# Refining a minibinder against a Paenibacillus oxidase-family protein

The starting design was a 69-residue minibinder modeled against a pyridoxamine 5'-phosphate oxidase family protein from Paenibacillus, possibly a single domain of it.

Target: MTETTTVLSDSLLNQLKKDPFALLHTADAKDGSPTSDAISWIWPDSNERLRFGLDARSRLIANLKEKPEVCVTLFAPGTVQSLYGHVSCVTESLEAVPFQIACYEMKIESIKDAMFHGGRLCVIPEFEITYDKRAADKLDGQVFAAIRKA

Starting binder: DEEEYSDEELDAIAAAYFNMQSILDEAGIDGNVYLKFRHDDGTYTFKFKIEAPDGSALYLELVFRRRSN

Backbone model:
């Protein structure tokens, strides 16, 4: 019996902790249009809750305040997973970070396989840092530590 | 001798990048933002390149140095 489609598998949970990357889909605060943004400050607080850090100046803040229902896309070997749920603000300002970063929490309400029929994902998206890797590593460490303590 | 950046310099680099991204967002300027930082003998240089989708680029350089006297 499938108890729920609302929890992340151990495999997805561990992958997200190791290589955090996702698409966050929100409704535009002005006109309700679907929007998509890549995020890397994402942490699975449990197998049914995600936290993510957002620059407090991001347009995503307005979107989330206007409509808290969101979708998160995860990429994993062989599959694309869509997570649906709603968000709430954990804090508008994380501690011990060099600028104002908000933390939001998503309660996962359903998980669906979004891979098209007849396809299998063979490459997971990768990205490179466009400023300073040492600065990015330090900032990421600060943000993830703050997210986990918030 | 190669010099490691201090914790404060690393924080400043990260903050400068995200401050620039915020400025560009408010001005409606689209592009991929790249930052190169250099610290040489008390002179701090932040070089930004903003690549537009059409391949054009905007360049900005901020230089901070102590003034004698």
């Amino acid at each position: 019996m499938t108890e729920t489609t609302t929890v992340l598998s151990d495999s997805l949970l561990n992958q997200l902790k190791k290589d955090p990357f996702a698409l966050l889909h929100t409704a535009d605060a002005k006109d309700g249009s679907p929007t998509s943004d890549a995020i890397s400050w994402i942490w699975p607080d449990s197998n049914e809750r995600l936290r993510f850090g957002l620059d407090a100046r991001s347009r995503l803040i307005a979107n989330l305040k206007e409509k808290p229902e969101v979708c998160v896309t995860l990429f994993a070997p062989g599959t694309v997973q869509s997570l649906y749920g709603h968000v709430s603000c954990v804090t508008e300002s994380l501690e011990a970070v060099p600028f104002q970063i908000a933390c939001y929490e998503m309660k996962i309400e359903s998980i669906k396989d979004a891979m098209f029929h007849g396809g299998r994902l063979c490459v997971i998206p990768e990205f490179e840092i466009t400023y300073d890797k040492r600065a990015a590593d330090k900032l990421d460490g600060q943000v993830f530590a703050a997210i986990r303590k918030a | 001798d190669e010099e490691e950046y201090s914790d404060e310099e690393l924080d400043a680099i990260a903050a400068a990048y995200f401050n620039m991204q915020s400025i560009l967002d408010e001005a409606g300027i689209d592009g991929n933002v790249y930052l190169k930082f250099r610290h040489d003998d008390g002179t701090y240089t932040f070089k930004f390149k903003i690549e537009a989708p059409d391949g054009s680029a905007l360049y900005l350089e901020l230089v901070f140095r102590r003034r004698s006297n």

The binder's first helix ran along a target helix, with L10, I13 and A14 against the target's R134, A135, K138 and L139, and D11 forming a salt bridge to target K138. Further along, binder F18 nestled among target W41, F99, Y131 and L139, while binder N19 and S22 met target R57. Binder Y17 and the first strand, at V33 through L35, held the target loop around T130.

Every structure and every verdict on binding here is a prediction from modeling, not a measurement. Each variant was made from, and compared with, the parent, meaning the best design so far. Mutations always refer to the binder.

## Variant 1

Y5L, L10I, N19Y and L35R together were predicted to be severely damaging. No reliable pose emerged, so new contacts could not be read. The mutations spanned the N-terminal loop, helix and strand, and may have loosened several holds at once. The starting design remained the parent.

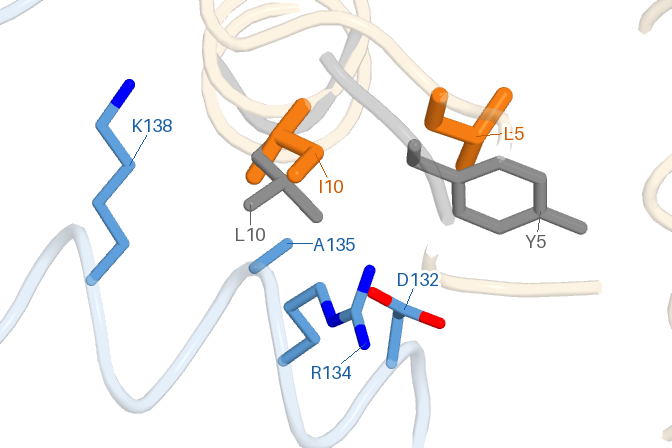
L10I and Y5L near target R134, A135 and K138, with old side chains gray, new ones orange and target residues blue. Throughout, dashed lines are the polar contacts of just the one model drawn; the text follows the consensus of the predictions, so the two can differ.

## Variant 2

Y5F, D11E, Y17R and F18N were predicted to be very harmful, again leaving the pose uncertain. In the parent, both Y17 and F18 lay against target Y131. Replacing these rings with polar side chains plausibly removed much of the interface's nonpolar core.

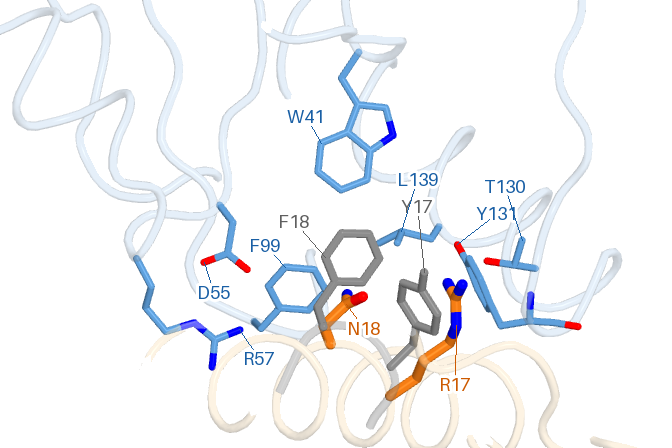
F18N and Y17R, overlaid on the parent's pose, near target W41, F99, T130 and Y131.

## Variant 3

The combination of L10F, I13M and Y34R was computed to be unfavorable. F10 kept leucine's partners, M13 additionally reached target D132, and R34 gained a salt bridge to target E128. The contacts did not explain the decline, a reminder that added interactions need not improve a design.

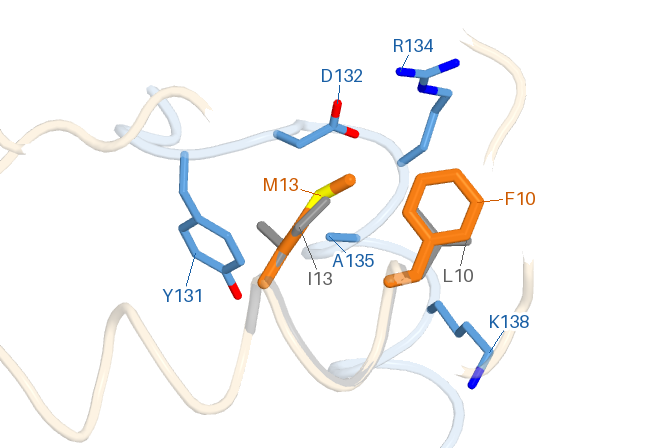
L10F and I13M beside target D132, R134, A135 and K138.

## Variant 4

N19E, V33N and L35Q were predicted to be harmful. E19 only grazed target R57, despite its complementary charge. The hydrogen bonds from binder positions 17, 33 and 35 to target T130 all disappeared, although binder K36 gained one to the backbone of target Y131. Polar replacements may have shifted the strand, showing how side chains could affect even backbone bonds.

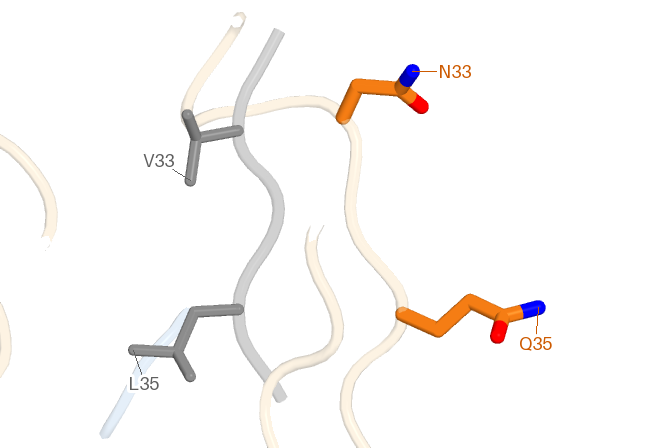
L35Q and V33N, with the parent overlaid on the new pose and no target residue close enough to draw.

## Variant 5

Making Y5I, L10H, A14I and Y17F was predicted to be highly damaging. H10 hydrogen-bonded to target A135 and Q142, and the bulkier I14 reached target P98 and F99. However, F17 lacked the hydroxyl for bonding to target T130, and binder D11's salt bridge to target K138 passed to D7. The helix may have been reseated less well.

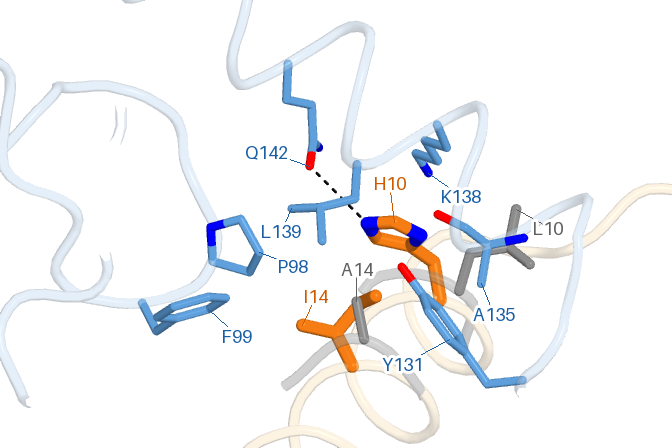
L10H and A14I among target P98, F99, A135, L139 and Q142.

## Variant 6

Y5V, L10I, A15Q and L35Q were computed to be strongly unfavorable, and no dependable pose was found. Like variant 1, this one put a beta-branched residue, less suited to helices, at position 10 and a polar one at 35. Either might have contributed.

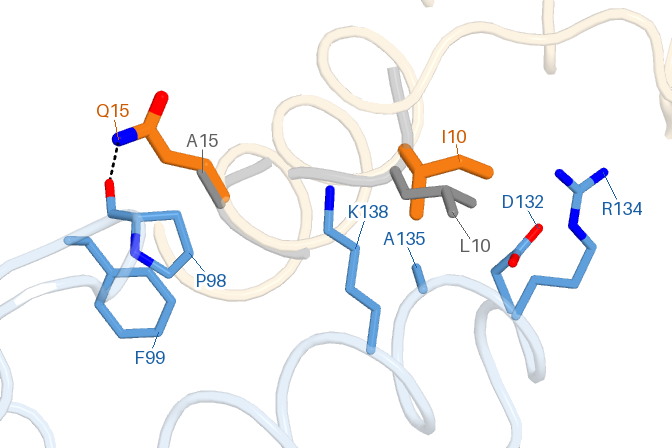
L10I and A15Q near target P98, F99, R134 and K138.

## Variant 7

With Y5N, I13Q and A15Y, the predicted effect was very harmful. Y15 reached target F99 and Q13 touched target D132 and A135, but N5 scarcely met target R134, and binder L35 no longer rested on target Y131. Losing nonpolar surface at positions 5 and 13 may have outweighed the gains.

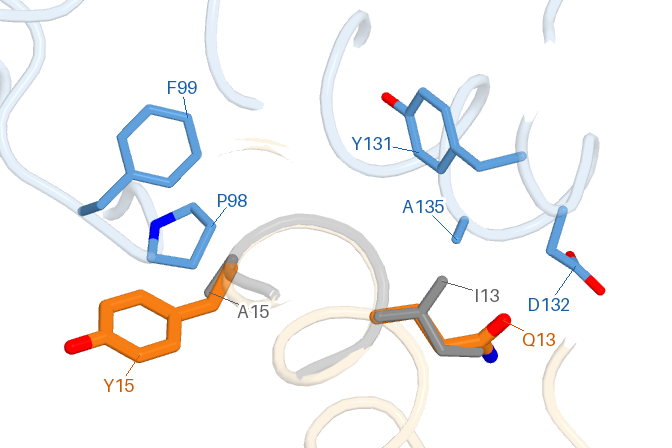
I13Q and A15Y near target P98, F99, D132 and A135.

## Variant 8

A14V, A15W and N19H were predicted to be severely damaging. The enlarged residues at 14 and 15 both reached target F99, yet binder F18 lost target W41, and H19 lacked asparagine's hydrogen bond to target R57. Extra bulk may have levered the helix out of position.

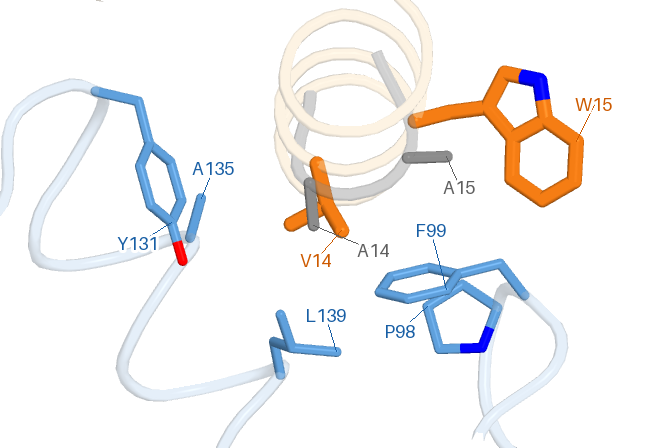
A14V and A15W against target P98, F99, A135 and L139.

## Variant 9

E3Q, Y5F and D25E were predicted to be advantageous, and this variant became the parent. In the N-terminal loop, Q3 gained a backbone hydrogen bond to target R134, and F5 lay against both R134 and neighboring D132. On the helix, the longer E25 reached target R59, forming a salt bridge and bonding to its backbone. Extending the interface at both ends apparently outweighed binder L35's lost packing on target Y131.

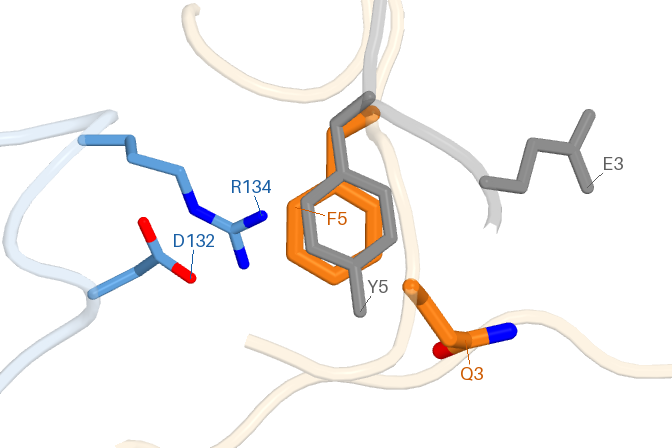
Y5F and E3Q beside target D132 and R134.

## Variant 10

A14S, F18H, N32Q and L58I were predicted to be tolerated, with too little change to replace the parent. H18 kept a ring against target W41 and F99 but lost Y131 and L139. New hydrogen bonds may have compensated: S14 to the backbone of target A135, Q32 to target T130, and binder D11 to target Q142. I58 stayed outside the interface.

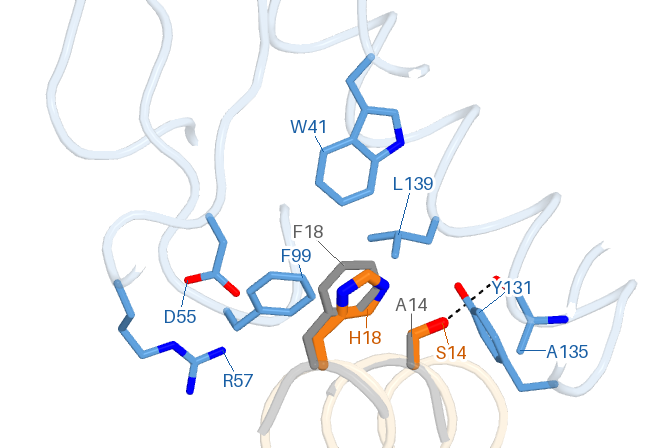
F18H and A14S near target W41, F99, Y131, A135 and L139.

## Variant 11

Q3F, F18L and E25R proved strongly unfavorable in the computation, which gave no trustworthy pose. R25 put a positive charge where glutamate had paired with target R59, inviting repulsion. L18, though hydrophobic, lacked the flat ring that phenylalanine and histidine offered the target's aromatic residues.

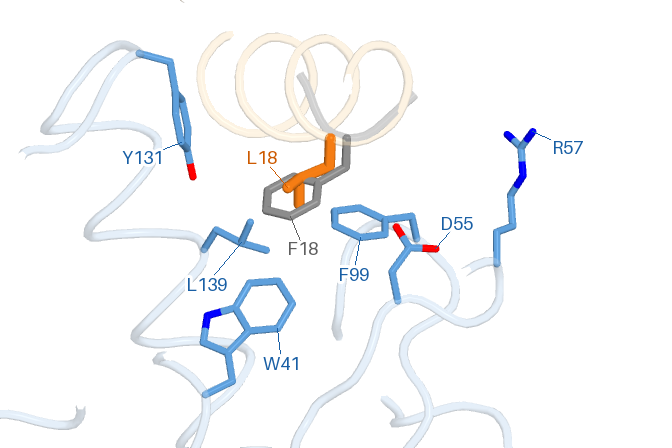
F18L near target W41, F99, Y131 and L139.

## Variant 12

F5N, S22N, N32D and L35N were predicted to be highly harmful. N5, N22 and D32 hydrogen-bonded to target R134, D55 and T130, respectively. Meanwhile, N35 lost the backbone pairing with target T130, and binder Q3 and E25 lost their hydrogen bonds. New polar contacts, which must compete with water, seemed a poor exchange.

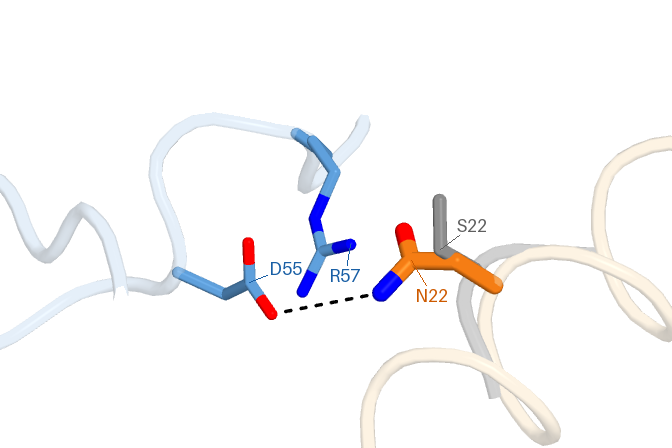
S22N beside target D55 and R57.

## Variant 13

Introducing F5E, D7Y and S22Q was predicted to be very damaging. E5 formed a salt bridge with target R134 but also approached the like-charged target D132, so this mixed-charge patch may have suited a neutral ring better. Y7 and Q22 stayed against target K138 and R57, while binder Q3 lost its hydrogen bond.

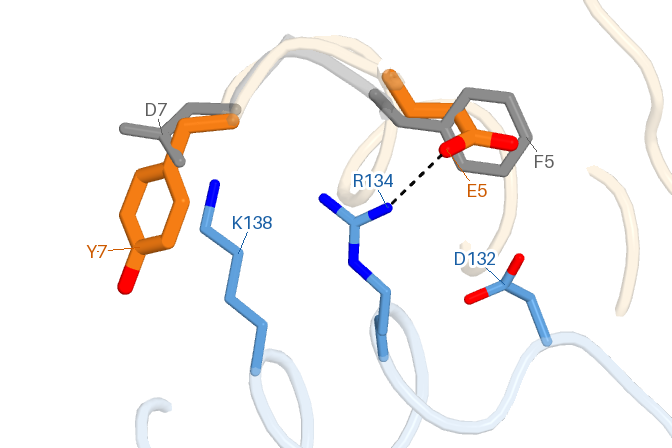
F5E and D7Y near target D132, R134 and K138.

## Variant 14

N32T, H39K and P53T were predicted to be helpful and were carried into the new parent. The contacts offered little explanation: T32 only brushed target T130, and K39 and T53 made no lasting contact. Threonine suits strands, so the gain might have come from the binder's own fold.

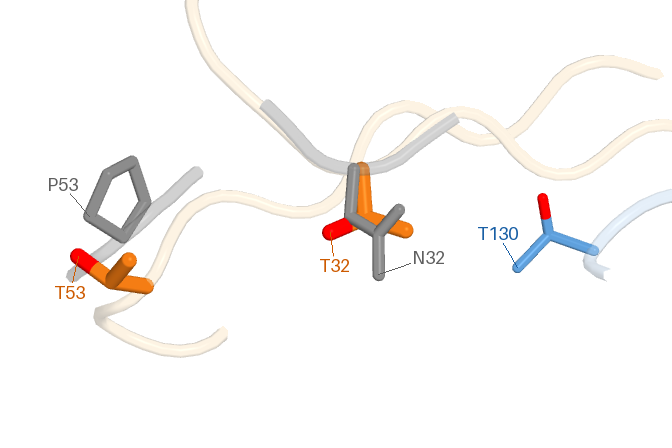
N32T and P53T, with target T130.

## Variant 15

S6T, Y17F and S22A were computed to be highly unfavorable, with no convincing pose. Although conservative in size, these mutations removed hydroxyls at two interface positions. As in variant 5, F17 could not supply tyrosine's hydrogen bond to target T130, making it a plausible but unproven cause.

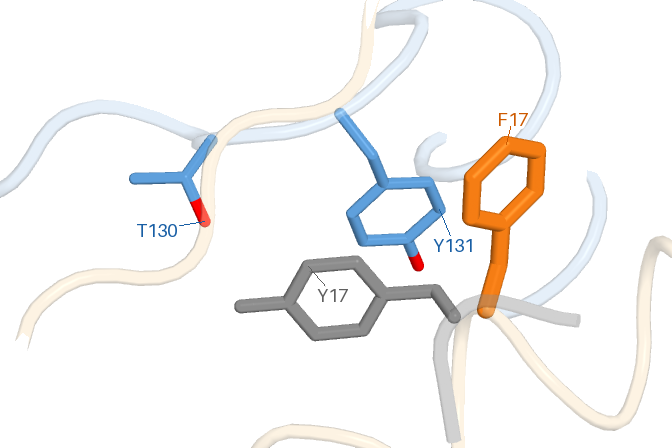
Y17F, overlaid on the parent's pose, beside target T130 and Y131.

## Variant 16

A15I, D40K, F48Y and A57I were computed to be favorable, giving a new parent. I15 settled against target P98, which alanine had hardly reached, and binder I13 picked up target D132. Isoleucine may have filled the gap without the bulk of tyrosine or tryptophan. The other mutations lay on strands, with no steady target contact, but could have helped indirectly.

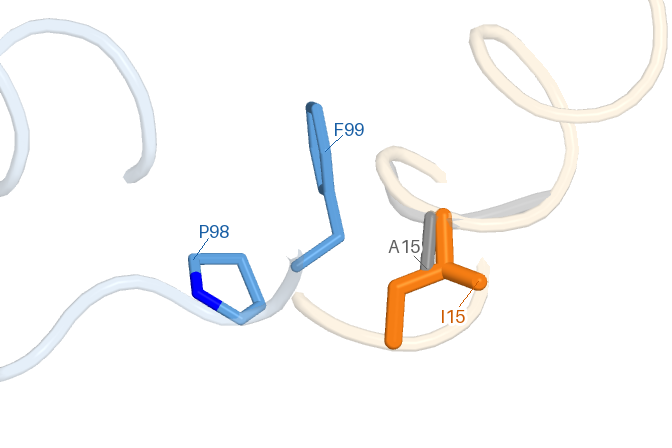
A15I beside target P98 and F99.

## Variant 17

E4V, Y34F and K36H were predicted to be harmless but no improvement, so the parent stayed. F34 still rested on target T130, suggesting that this tyrosine's hydroxyl was dispensable. V4 and H36 remained peripheral. Binder E25's salt bridge to target R59, absent in this parent, reappeared.

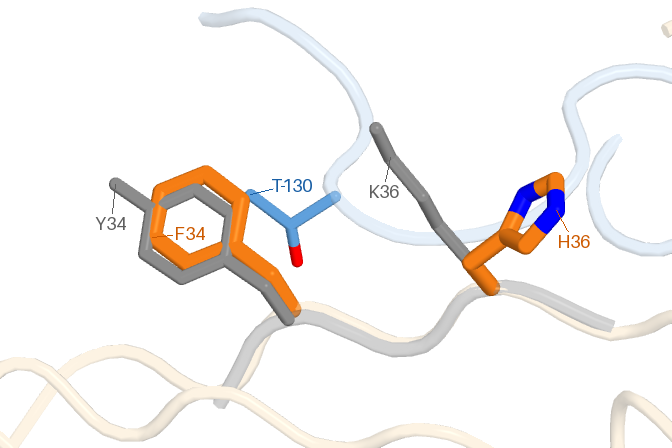
Y34F and K36H, with target T130.

## Variant 18

Q3Y, A14V, I15M and Y17V were predicted to be damaging. Y3 preserved the backbone bond to target R134, and V14 reached target F99 and A135. However, M15 largely withdrew from target P98, V17 could not bond to target T130, and binder F18 lost target Y131. The aromatic core had probably loosened.

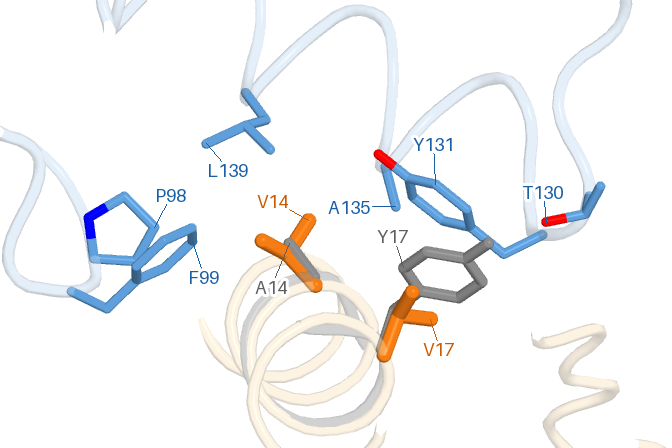
A14V and Y17V near target F99, T130, Y131 and L139.

## Variant 19

For F5H, S22D and E25Q, the computed outcome was unfavorable. H5 made only glancing contact with target D132 and R134, and D22 formed no salt bridge with adjacent target R57. Q25 bonded to the target backbone at R57 and R59 but no longer packed against R59. Thinner packing at both ends may explain the decline.

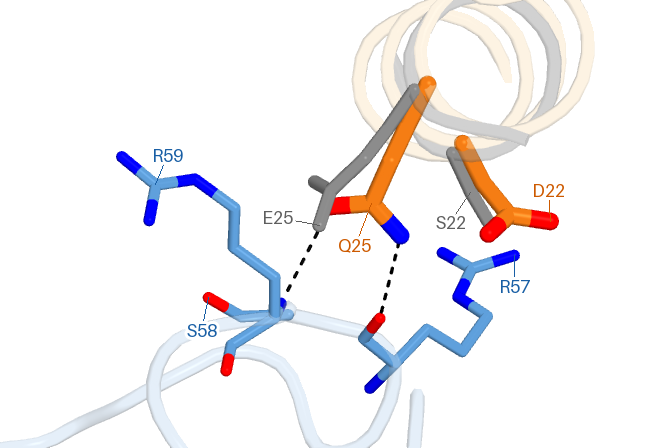
E25Q and S22D beside target R57, S58 and R59.

## The resulting design

The best design was variant 16, which also carried the mutations of variants 9 and 14. It was predicted to be far better than the start, with a confidently modeled interface.

Final binder: DEQEFSDEELDAIAIAYFNMQSILEEAGIDGTVYLKFRKKDGTYTFKYKIEATDGSILYLELVFRRRSN

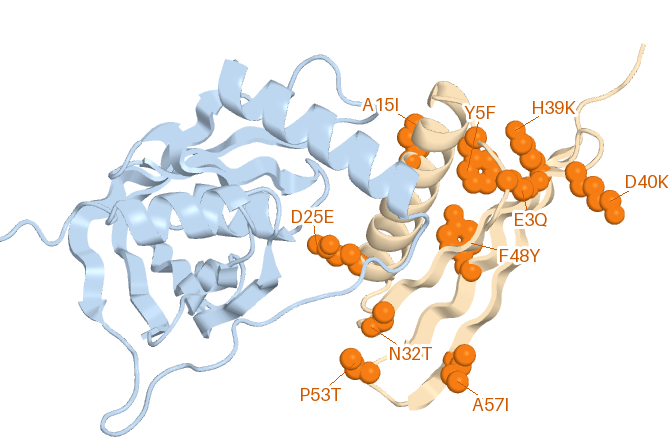
The whole final complex, with the target pale blue, the binder pale orange and side chains that differ from the start as orange spheres.

## What this target wants

Because mutations always came in groups, each preference is an inference. At the center, the predictions favored a ring at binder position 18, against target W41 and F99, and tyrosine at 17 for bonding to target T130. They also favored V33 and L35, whose backbones held that same loop, with either tyrosine or phenylalanine between them.

Along the binder helix, the favored pattern was L10 and I13 against the target helix, D11 paired with target K138, a small residue at 14, and isoleucine at 15 against target P98. N19 and S22 suited target R57. At the edges, the predictions favored Q3 and F5 near target R134, and E25 reaching target R59.

The predictions disfavored variants with polar residues at binder positions 33 or 35, bulk at 14, large rings at 15, positive charge at 25, or charged and polar replacements at 5. New hydrogen bonds and salt bridges seldom made up for disturbing the existing fit.